# Antibody Fv mutants against a DUF4160 domain-containing protein from Flavobacteriia

Target sequence: MPKIAIYKFLTFFIFAYDALNEPPHLHIVKEKGNRQRSAKIWLETFKVAEKGTLNEKELNQAISLIKKNQIILIDSFNKVKNGQKITTIKLK

Starting Fv, numbered sequentially along its heavy (HC) and light (LC) chains: VH: EVQLLESGGGLEQPGGSLRLSCVVSGFTYDNGVMNWVRQAPGKGLEWVAIIDVDFGLKYHADSVKGRFTISRDDSKNTLFLQMNNLRAEDTAVYYCTTGDSSYGFPNFDFWGQGTLVTVSS VL: DIVMTQSPLSLPVSPGEPASISCRSTQSAKRGDNNFLDWYLQKPGQSPQLLIYLASNRFSGVPDRFSGSGSGTYFTLKISRVEAEDFGVYYCVQRVQVSPTFGQGTKLEIK

The predicted pose of the binder on its target:
């Protein structure tokens, strides 16, 4: 369940158990904690599979960050899928 | 230094319930997870369940799915295992463990002392 | 599930002698460049402790007399000179897939 990117209060992570069988995607939460339902966004299409606890503004911000950083985020997803160590990225 | 202390084990009848706790201190992993791993008397190790520390994402072994639920109290850094519909084959020492998920699937690097659950008529 | 098979199940050794334990998996433990195979020691009356991770890396505080090797489906743990504190049960575990599975254990005991 590594964190792959952070932007302010948004944390982007991969659920490794899903990564083996699904297209590139990220889970996003706005706060840490076991009560948060993550948003799920496909990295190739930018479609929202699940909104989680993010509101419309937060989802649009996450989509914008994903679009701006798509290549490095897909690379991180593939590293996790291939069992490689990743370091959390601070997005801009 | 990471320290783990399990509690809540005991004797129960088949169909009964128990709740295990594990208090964790000194755990500071960026991509931390916690697990339950069990060991039946005189037998080997079996993974039971995992929870992500930051996000609360959960996964359970098929042998306990639907009966056991891993959970965590964010404010107290305490891990739980709710065990319902207990069976004789659930008799084991239950260990809580920490792990690092930086490679995706985590290891079991630090272990508590274990708590014994006995399920018998 | 991936089945992990250890050999031997019991290994009598005198202190000062070398020891070698093998672990075989029914499917590859390799993903990308890493072998997701770890080794644990459970001393009598104690909980397990991590020795070797990713086939060959010693965990913090583990003496250099312990070494791990192997790739894919066959792995070996070696102790160059067995010491008194090394006796106990050794487990290999795969974590290459969703559900980790442990070998049945190898008991290292005094000859």
């Amino acid at each position: 369940m590594p964190k792959i990117a952070i932007y302010k209060f948004l944390t982007f992570f991969i659920f490794a158990y899903d990564a083996l069988n699904e297209p590139p995607h990220l889970h996003i939460v706005k706060e840490k904690g076991n009560r948060q339902r993550s948003a799920k966004i496909w990295l190739e299409t930018f479609k929202v599979a699940e909104k989680g606890t993010l509101n419309e503004k937060e989802l649009n911000q996450a989509i914008s960050l994903i679009k701006k950083n798509q290549i490095i985020l897909i690379d991180s997803f593939n590293k996790v899928k291939n069992g490689q160590k990743i370091t959390t990225i601070k997005l801009k | 230094e990471v320290q783990l202390l399990e509690s809540g084990g005991g004797l129960e009848q088949p169909g009964g319930s128990l709740r295990l706790s594990c208090v964790v201190s000194g755990f500071t992993y960026d991509n931390g997870v916690m697990n339950w791993v069990r060991q039946a008397p005189g037998k080997g190790l079996e993974w039971v369940a995992i929870i992500d520390v930051d996000f609360g994402l959960k996964y359970h072994a098929d042998s306990v799915k639907g009966r056991f639920t891993i959970s965590r109290d964010d404010s107290k850094n305490t891990l739980f295992l709710q065990m319902n519909n207990l069976r004789a084959e659930d008799t084991a020492v239950y260990y809580c463990t920490t792990g690092d998920s930086s490679y995706g699937f985590p290891n079991f690097d630090f272990w508590g002392q274990g708590t014994l659950v006995t399920v018998s008529s | 599930d991936i089945v992990m098979t250890q050999s031997p199940l019991s290994l009598p050794v005198s202190p000062g002698e070398p020891a070698s334990i093998s672990c075989r998996s029914t499917q590859s433990a390799k993903r990308g460049d890493n072998n997701f195979l770890d080794w644990y020691l459970q001393k009598p009356g104690q909980s397990p402790q991590l020795l070797i991770y990713l086939a060959s890396n010693r965990f913090s505080g583990v003496p250099d007399r312990f070494s791990g090797s192997g790739s894919g489906t066959y792995f070996t743990l070696k102790i160059s000179r067995v010491e008194a504190e090394d006796f106990g049960v050794y487990y290999c575990v795969q974590r290459v897939q969703v559900s980790p599975t442990f070998g049945q254990g190898t008991k290292l005991e005094i000859k």

All structures and outcomes here were computed from models of the interface, not measured.

## CDR-H1, CDR-H2 and neighboring loops

HC N31W + HC I50V was far inferior to the starting design by the score. HC N31, in CDR-H1, had rested against target P2 and hydrogen-bonded to the target K3 backbone, while HC I50 had no consistent contact. The mutant could not be placed reliably. Tryptophan may have been too bulky for that polar site.

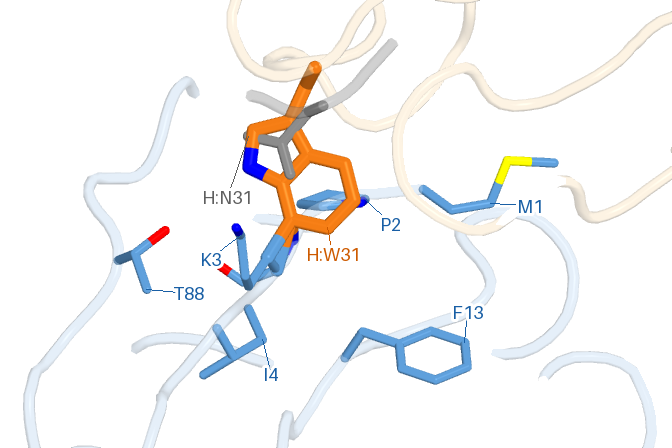
HC N31W near target M1, P2 and K3, with the old side chain gray, the new one orange and target residues blue. These views use one predicted model apiece and draw its polar contacts as dashes; only those that persist from model to model count as bonds in the text.

HC I50V + HC F55L + LC V98G raised computed binding and became the incumbent. In CDR-H2, HC V50 met target M1, and HC L55 kept target K3, T11 and F13 while releasing V29. LC G98, in CDR-L3, gave up most of valine's contact with target Y17. No single mutation could be credited, but the tolerance of HC I50V here cast suspicion on the earlier tryptophan.

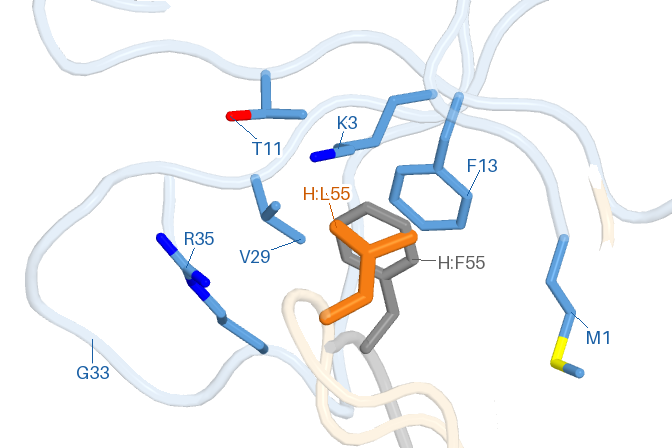
HC F55L among target K3, T11, F13 and V29.

HC L57I + HC F105Y was expected to help, and both were carried forward. HC residue 57 shifted from target M1, F13 and Q36 to F13, F15 and V29, a nonpolar patch plausibly suited to isoleucine. In CDR-H3, HC Y105 lost phenylalanine's contact with target Y17 but gained a hydrogen bond to the target A16 backbone.

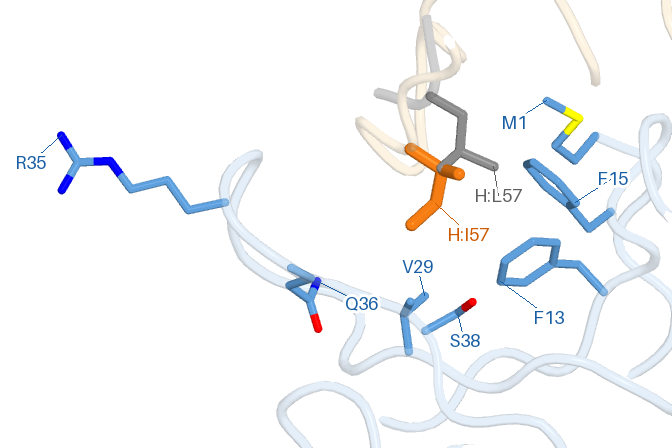
HC L57I beside target F13, F15 and V29.

## CDR-H3 and its flanks

With HC Y103D, computed binding went down. The tyrosine had lain against target G83 and K85, whereas aspartate only grazed the target. A new salt bridge from HC D100 to target K85 apparently could not replace the ring's broad contact.

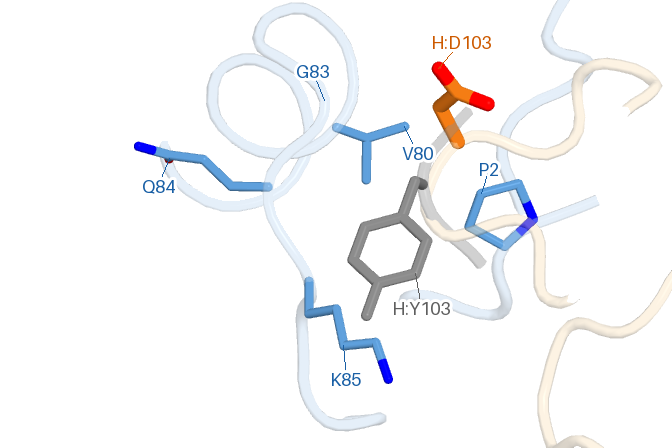
HC Y103D near target G83 and K85.

HC Y59D + HC Y103I was much less likely to bind, by the model. HC Y59, in CDR-H2, had covered target F15 and Y17; aspartate scarcely reached Y17. HC I103 kept target K85 but lost G83. HC V50 and HC P106 also left target Y17, suggesting that the nonpolar cluster around it had loosened.

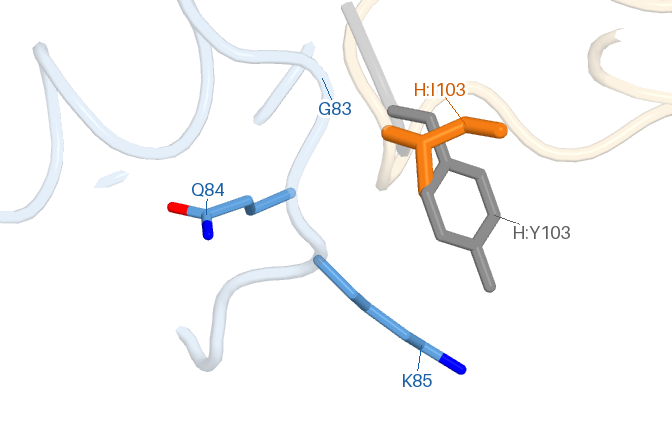
HC Y103I near target G83, Q84 and K85.

HC D52E + HC G104E was expected to hurt. The longer HC E52 still touched target M1 but lost aspartate's hydrogen bond to its backbone. HC G104 had only skimmed the target. Glutamate there reached target K85, while HC S102 and HC Y103 lost that lysine, so the new contact may have displaced better ones.

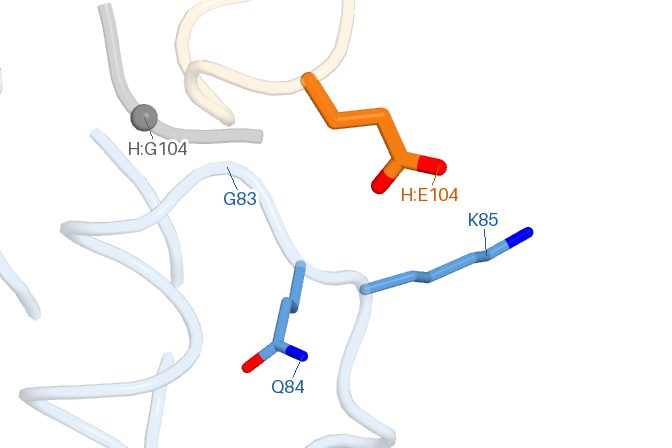
HC G104E near target G83, Q84 and K85, with the old binder laid onto the new pose.

Computed binding fell sharply for HC Y59R + HC S101T. Arginine kept target F15 and formed a salt bridge with target D18, but abandoned Y17. HC T101 added contact with target P2 while losing serine's hydrogen bond to the target M1 backbone. Both charged replacements of HC Y59 had now accompanied large losses, hinting that the aromatic target patch preferred a ring.

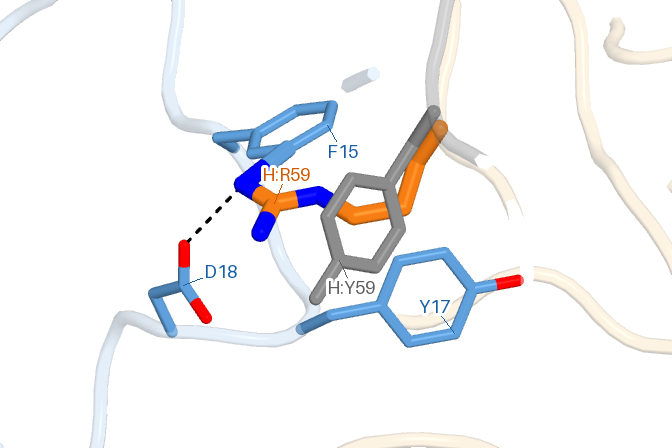
HC Y59R beside target F15, Y17 and D18.

## The light-chain edge and heavy-chain loops

HC G56H + HC S102L + LC R31E was far inferior by the score. HC G56 had no regular contact, HC S102 had touched target K85, and LC R31, in CDR-L1, had met target L20 and K81. Glutamate might have relieved repulsion from K81, but no trustworthy pose emerged, leaving the cause unresolved.

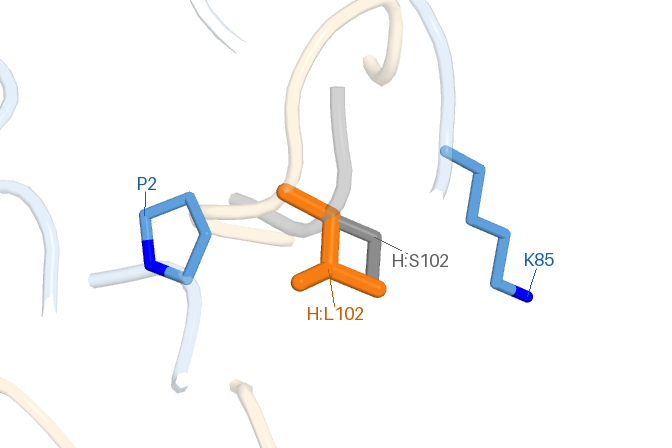
HC S102L near target P2 and K85, with the variant laid onto the earlier design's pose.

LC Q97D made binding less likely, by the model. This CDR-L3 glutamine had touched target L20 and hydrogen-bonded to its backbone. Aspartate, shorter and charged, did neither and only brushed target Y17, which LC P100 also released. Reach and neutrality probably suited this edge better.

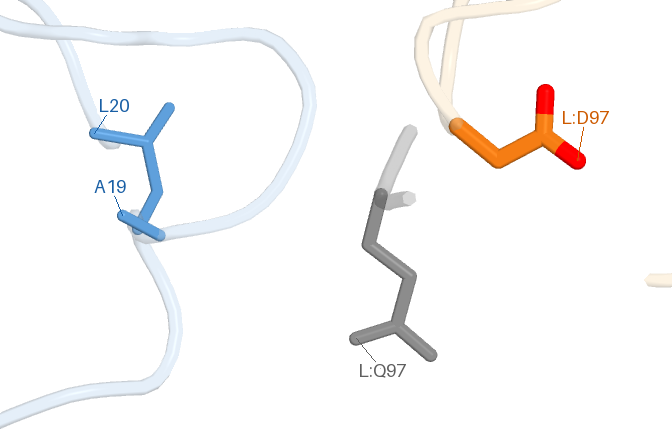
LC Q97D near target A19 and L20.

HC D52S + HC Y105L + LC R31F left computed binding about level, so the incumbent stayed. All three lost backbone hydrogen bonds, to target M1, A16 and K81 respectively, yet still touched those residues. HC L105 added target Y17, and LC F31 kept target L20 without placing a positive charge beside K81. Gains and losses may have cancelled.

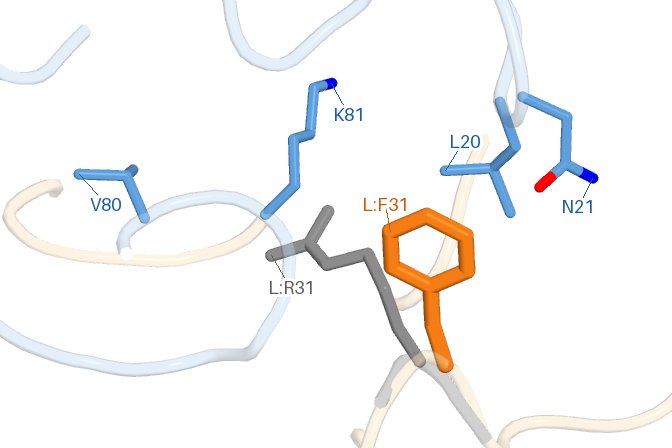
LC R31F beside target L20 and K81.

## Around the target's N-terminus and strands

HC V50I + HC L55V was expected to hurt badly. HC residue 50 traded target Y17 for M1. The shorter HC V55 touched target T11 and V29 but lost K3 and F13. HC D52 also left target M1 and HC Y59 left F15, suggesting a shift across CDR-H2.

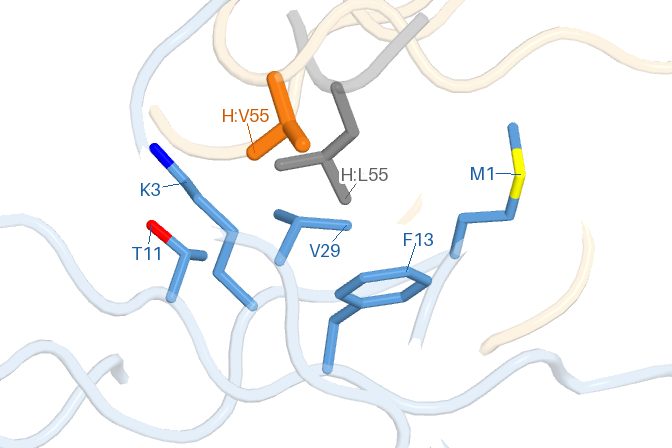
HC L55V among target K3, T11, F13 and V29.

HC L55F + HC S102D + HC G104A sent computed binding steeply down. HC F55 exchanged target F13 for V29 and K32. HC D102 lost target K85 despite their opposite charges, while HC A104 remained as peripheral as glycine. HC D30 and HC N31 lost their hydrogen bonds to target K3, a possible source of the damage.

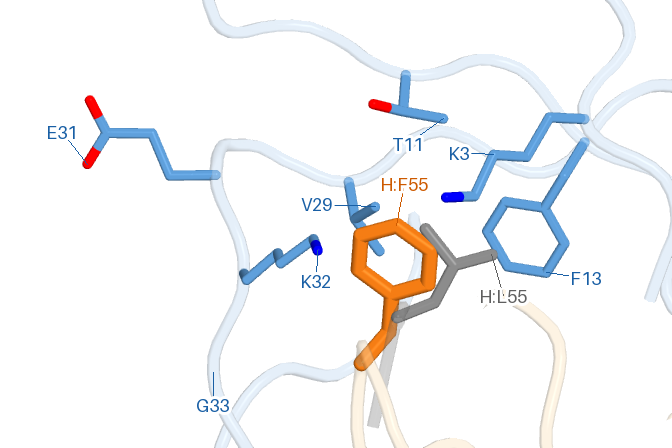
HC L55F near target K3, T11, F13, V29 and K32.

HC S101D was inferior by the score. Aspartate preserved serine's contact and backbone hydrogen bond with target M1, and HC D54 gained a salt bridge to target K32. However, CDR-H1 lost its hold on target P2 and K3, so the cost seemed to arise away from the mutation.

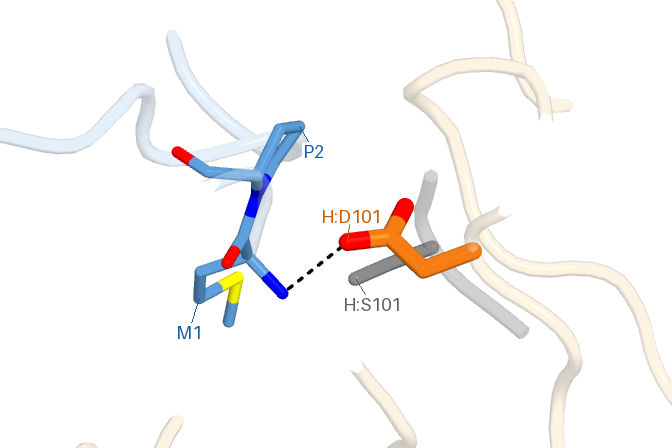
HC S101D beside target M1 and P2.

## CDR-L3 and the heavy-chain contacts

LC R95G was superior by the score and became the incumbent. Neither arginine nor glycine consistently touched the target. Elsewhere, LC G98 gained a backbone-to-backbone hydrogen bond with target Y17, LC Q97 met target A19, and HC N31 added a hydrogen bond to target K3. Removing the large side chain may have let CDR-L3 settle differently.

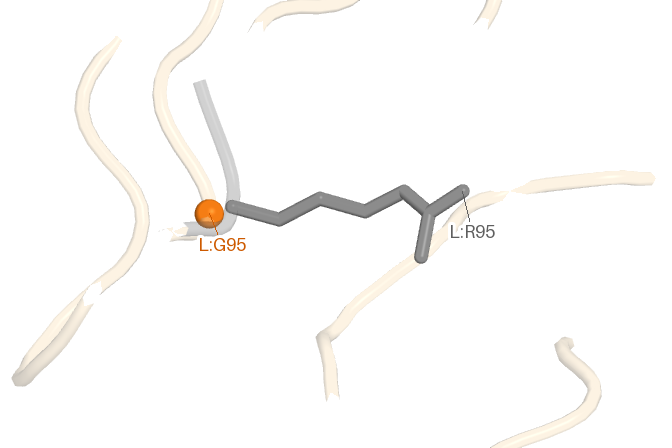
LC R95G, with no target residue close enough to be drawn.

HC Y105A + LC G98V made binding far less likely, by the model. HC Y105 by then only grazed target A16, and alanine had no lasting contact. LC V98 touched target Y17 but lost glycine's backbone hydrogen bond, and HC V50 left Y17 too. Valine may have obstructed the close approach, or alanine may have left CDR-H3 poorly supported.

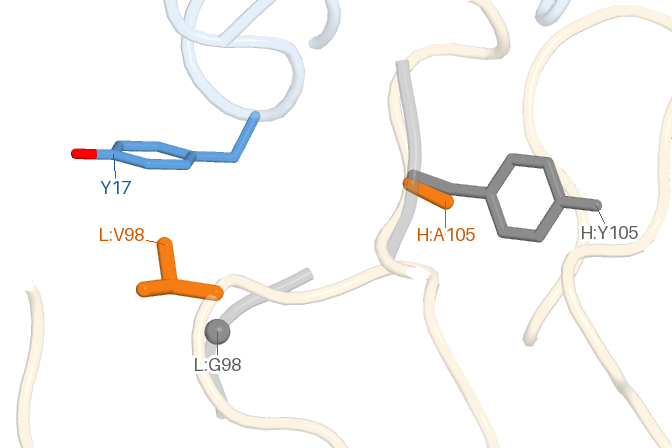
LC G98V and HC Y105A with target Y17, the old binder laid onto the new pose.

HC L55M + HC G104F was expected to hurt greatly. Methionine kept leucine's partners and added target M1 and V29, while phenylalanine pressed against target A16 and V80, which glycine had merely skimmed. Yet HC D30 lost its bond to target K3, and HC N31 left target M1 and P2. Added bulk may have pushed CDR-H1 away.

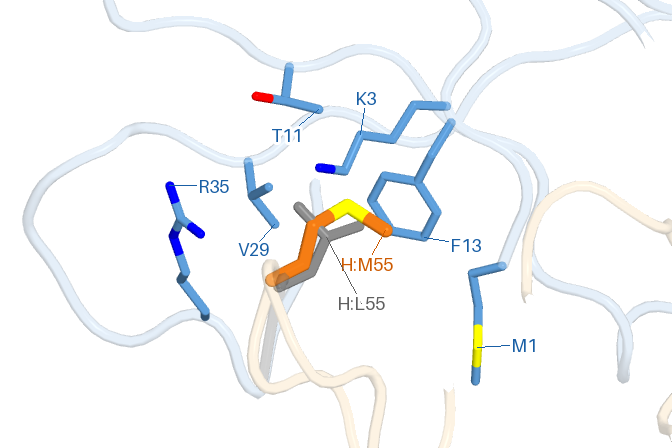
HC L55M among target M1, K3, T11, F13 and V29.

## The interface as a whole

The best design carried HC I50V + HC F55L + HC L57I + HC F105Y + LC R95G + LC V98G. It was far superior to the start by the score, with a confidently predicted interface.

Final sequence: VH: EVQLLESGGGLEQPGGSLRLSCVVSGFTYDNGVMNWVRQAPGKGLEWVAVIDVDLGIKYHADSVKGRFTISRDDSKNTLFLQMNNLRAEDTAVYYCTTGDSSYGYPNFDFWGQGTLVTVSS VL: DIVMTQSPLSLPVSPGEPASISCRSTQSAKRGDNNFLDWYLQKPGQSPQLLIYLASNRFSGVPDRFSGSGSGTYFTLKISRVEAEDFGVYYCVQGVQGSPTFGQGTKLEIK

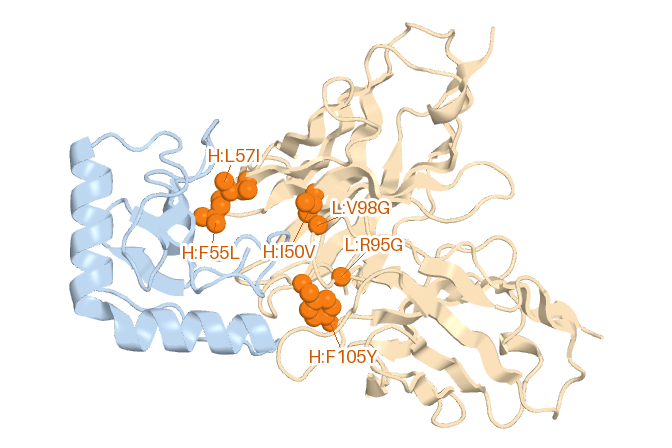
The final complex, target pale blue and binder pale orange, with side chains that differ from the start as orange spheres.

The predictions favored compact polar residues around target M1, P2 and K3: HC D30, N31, D52 and S101 for hydrogen bonds, and HC D54 for a salt bridge to K3. They favored medium aliphatic side chains, HC L55 and I57, over target T11, F13 and F15. Target Y17 was best surrounded by aromatic HC Y59 and small nonpolar HC V50, HC P106 and LC P100, with LC G98 bonding to its backbone and glycine at LC 95 behind the interface.

At the edges, the model preferred neutral LC Q97 near target A19 and L20, and small HC S102 with aromatic HC Y103 against target K85. Several of these preferences rested on combined mutations. The predictions argued against bulk at HC 31 or 104, charge at HC 59, aspartate at HC 101, HC 103 or LC 97, and new contacts gained at the expense of the hold on the target's N-terminus or Y17.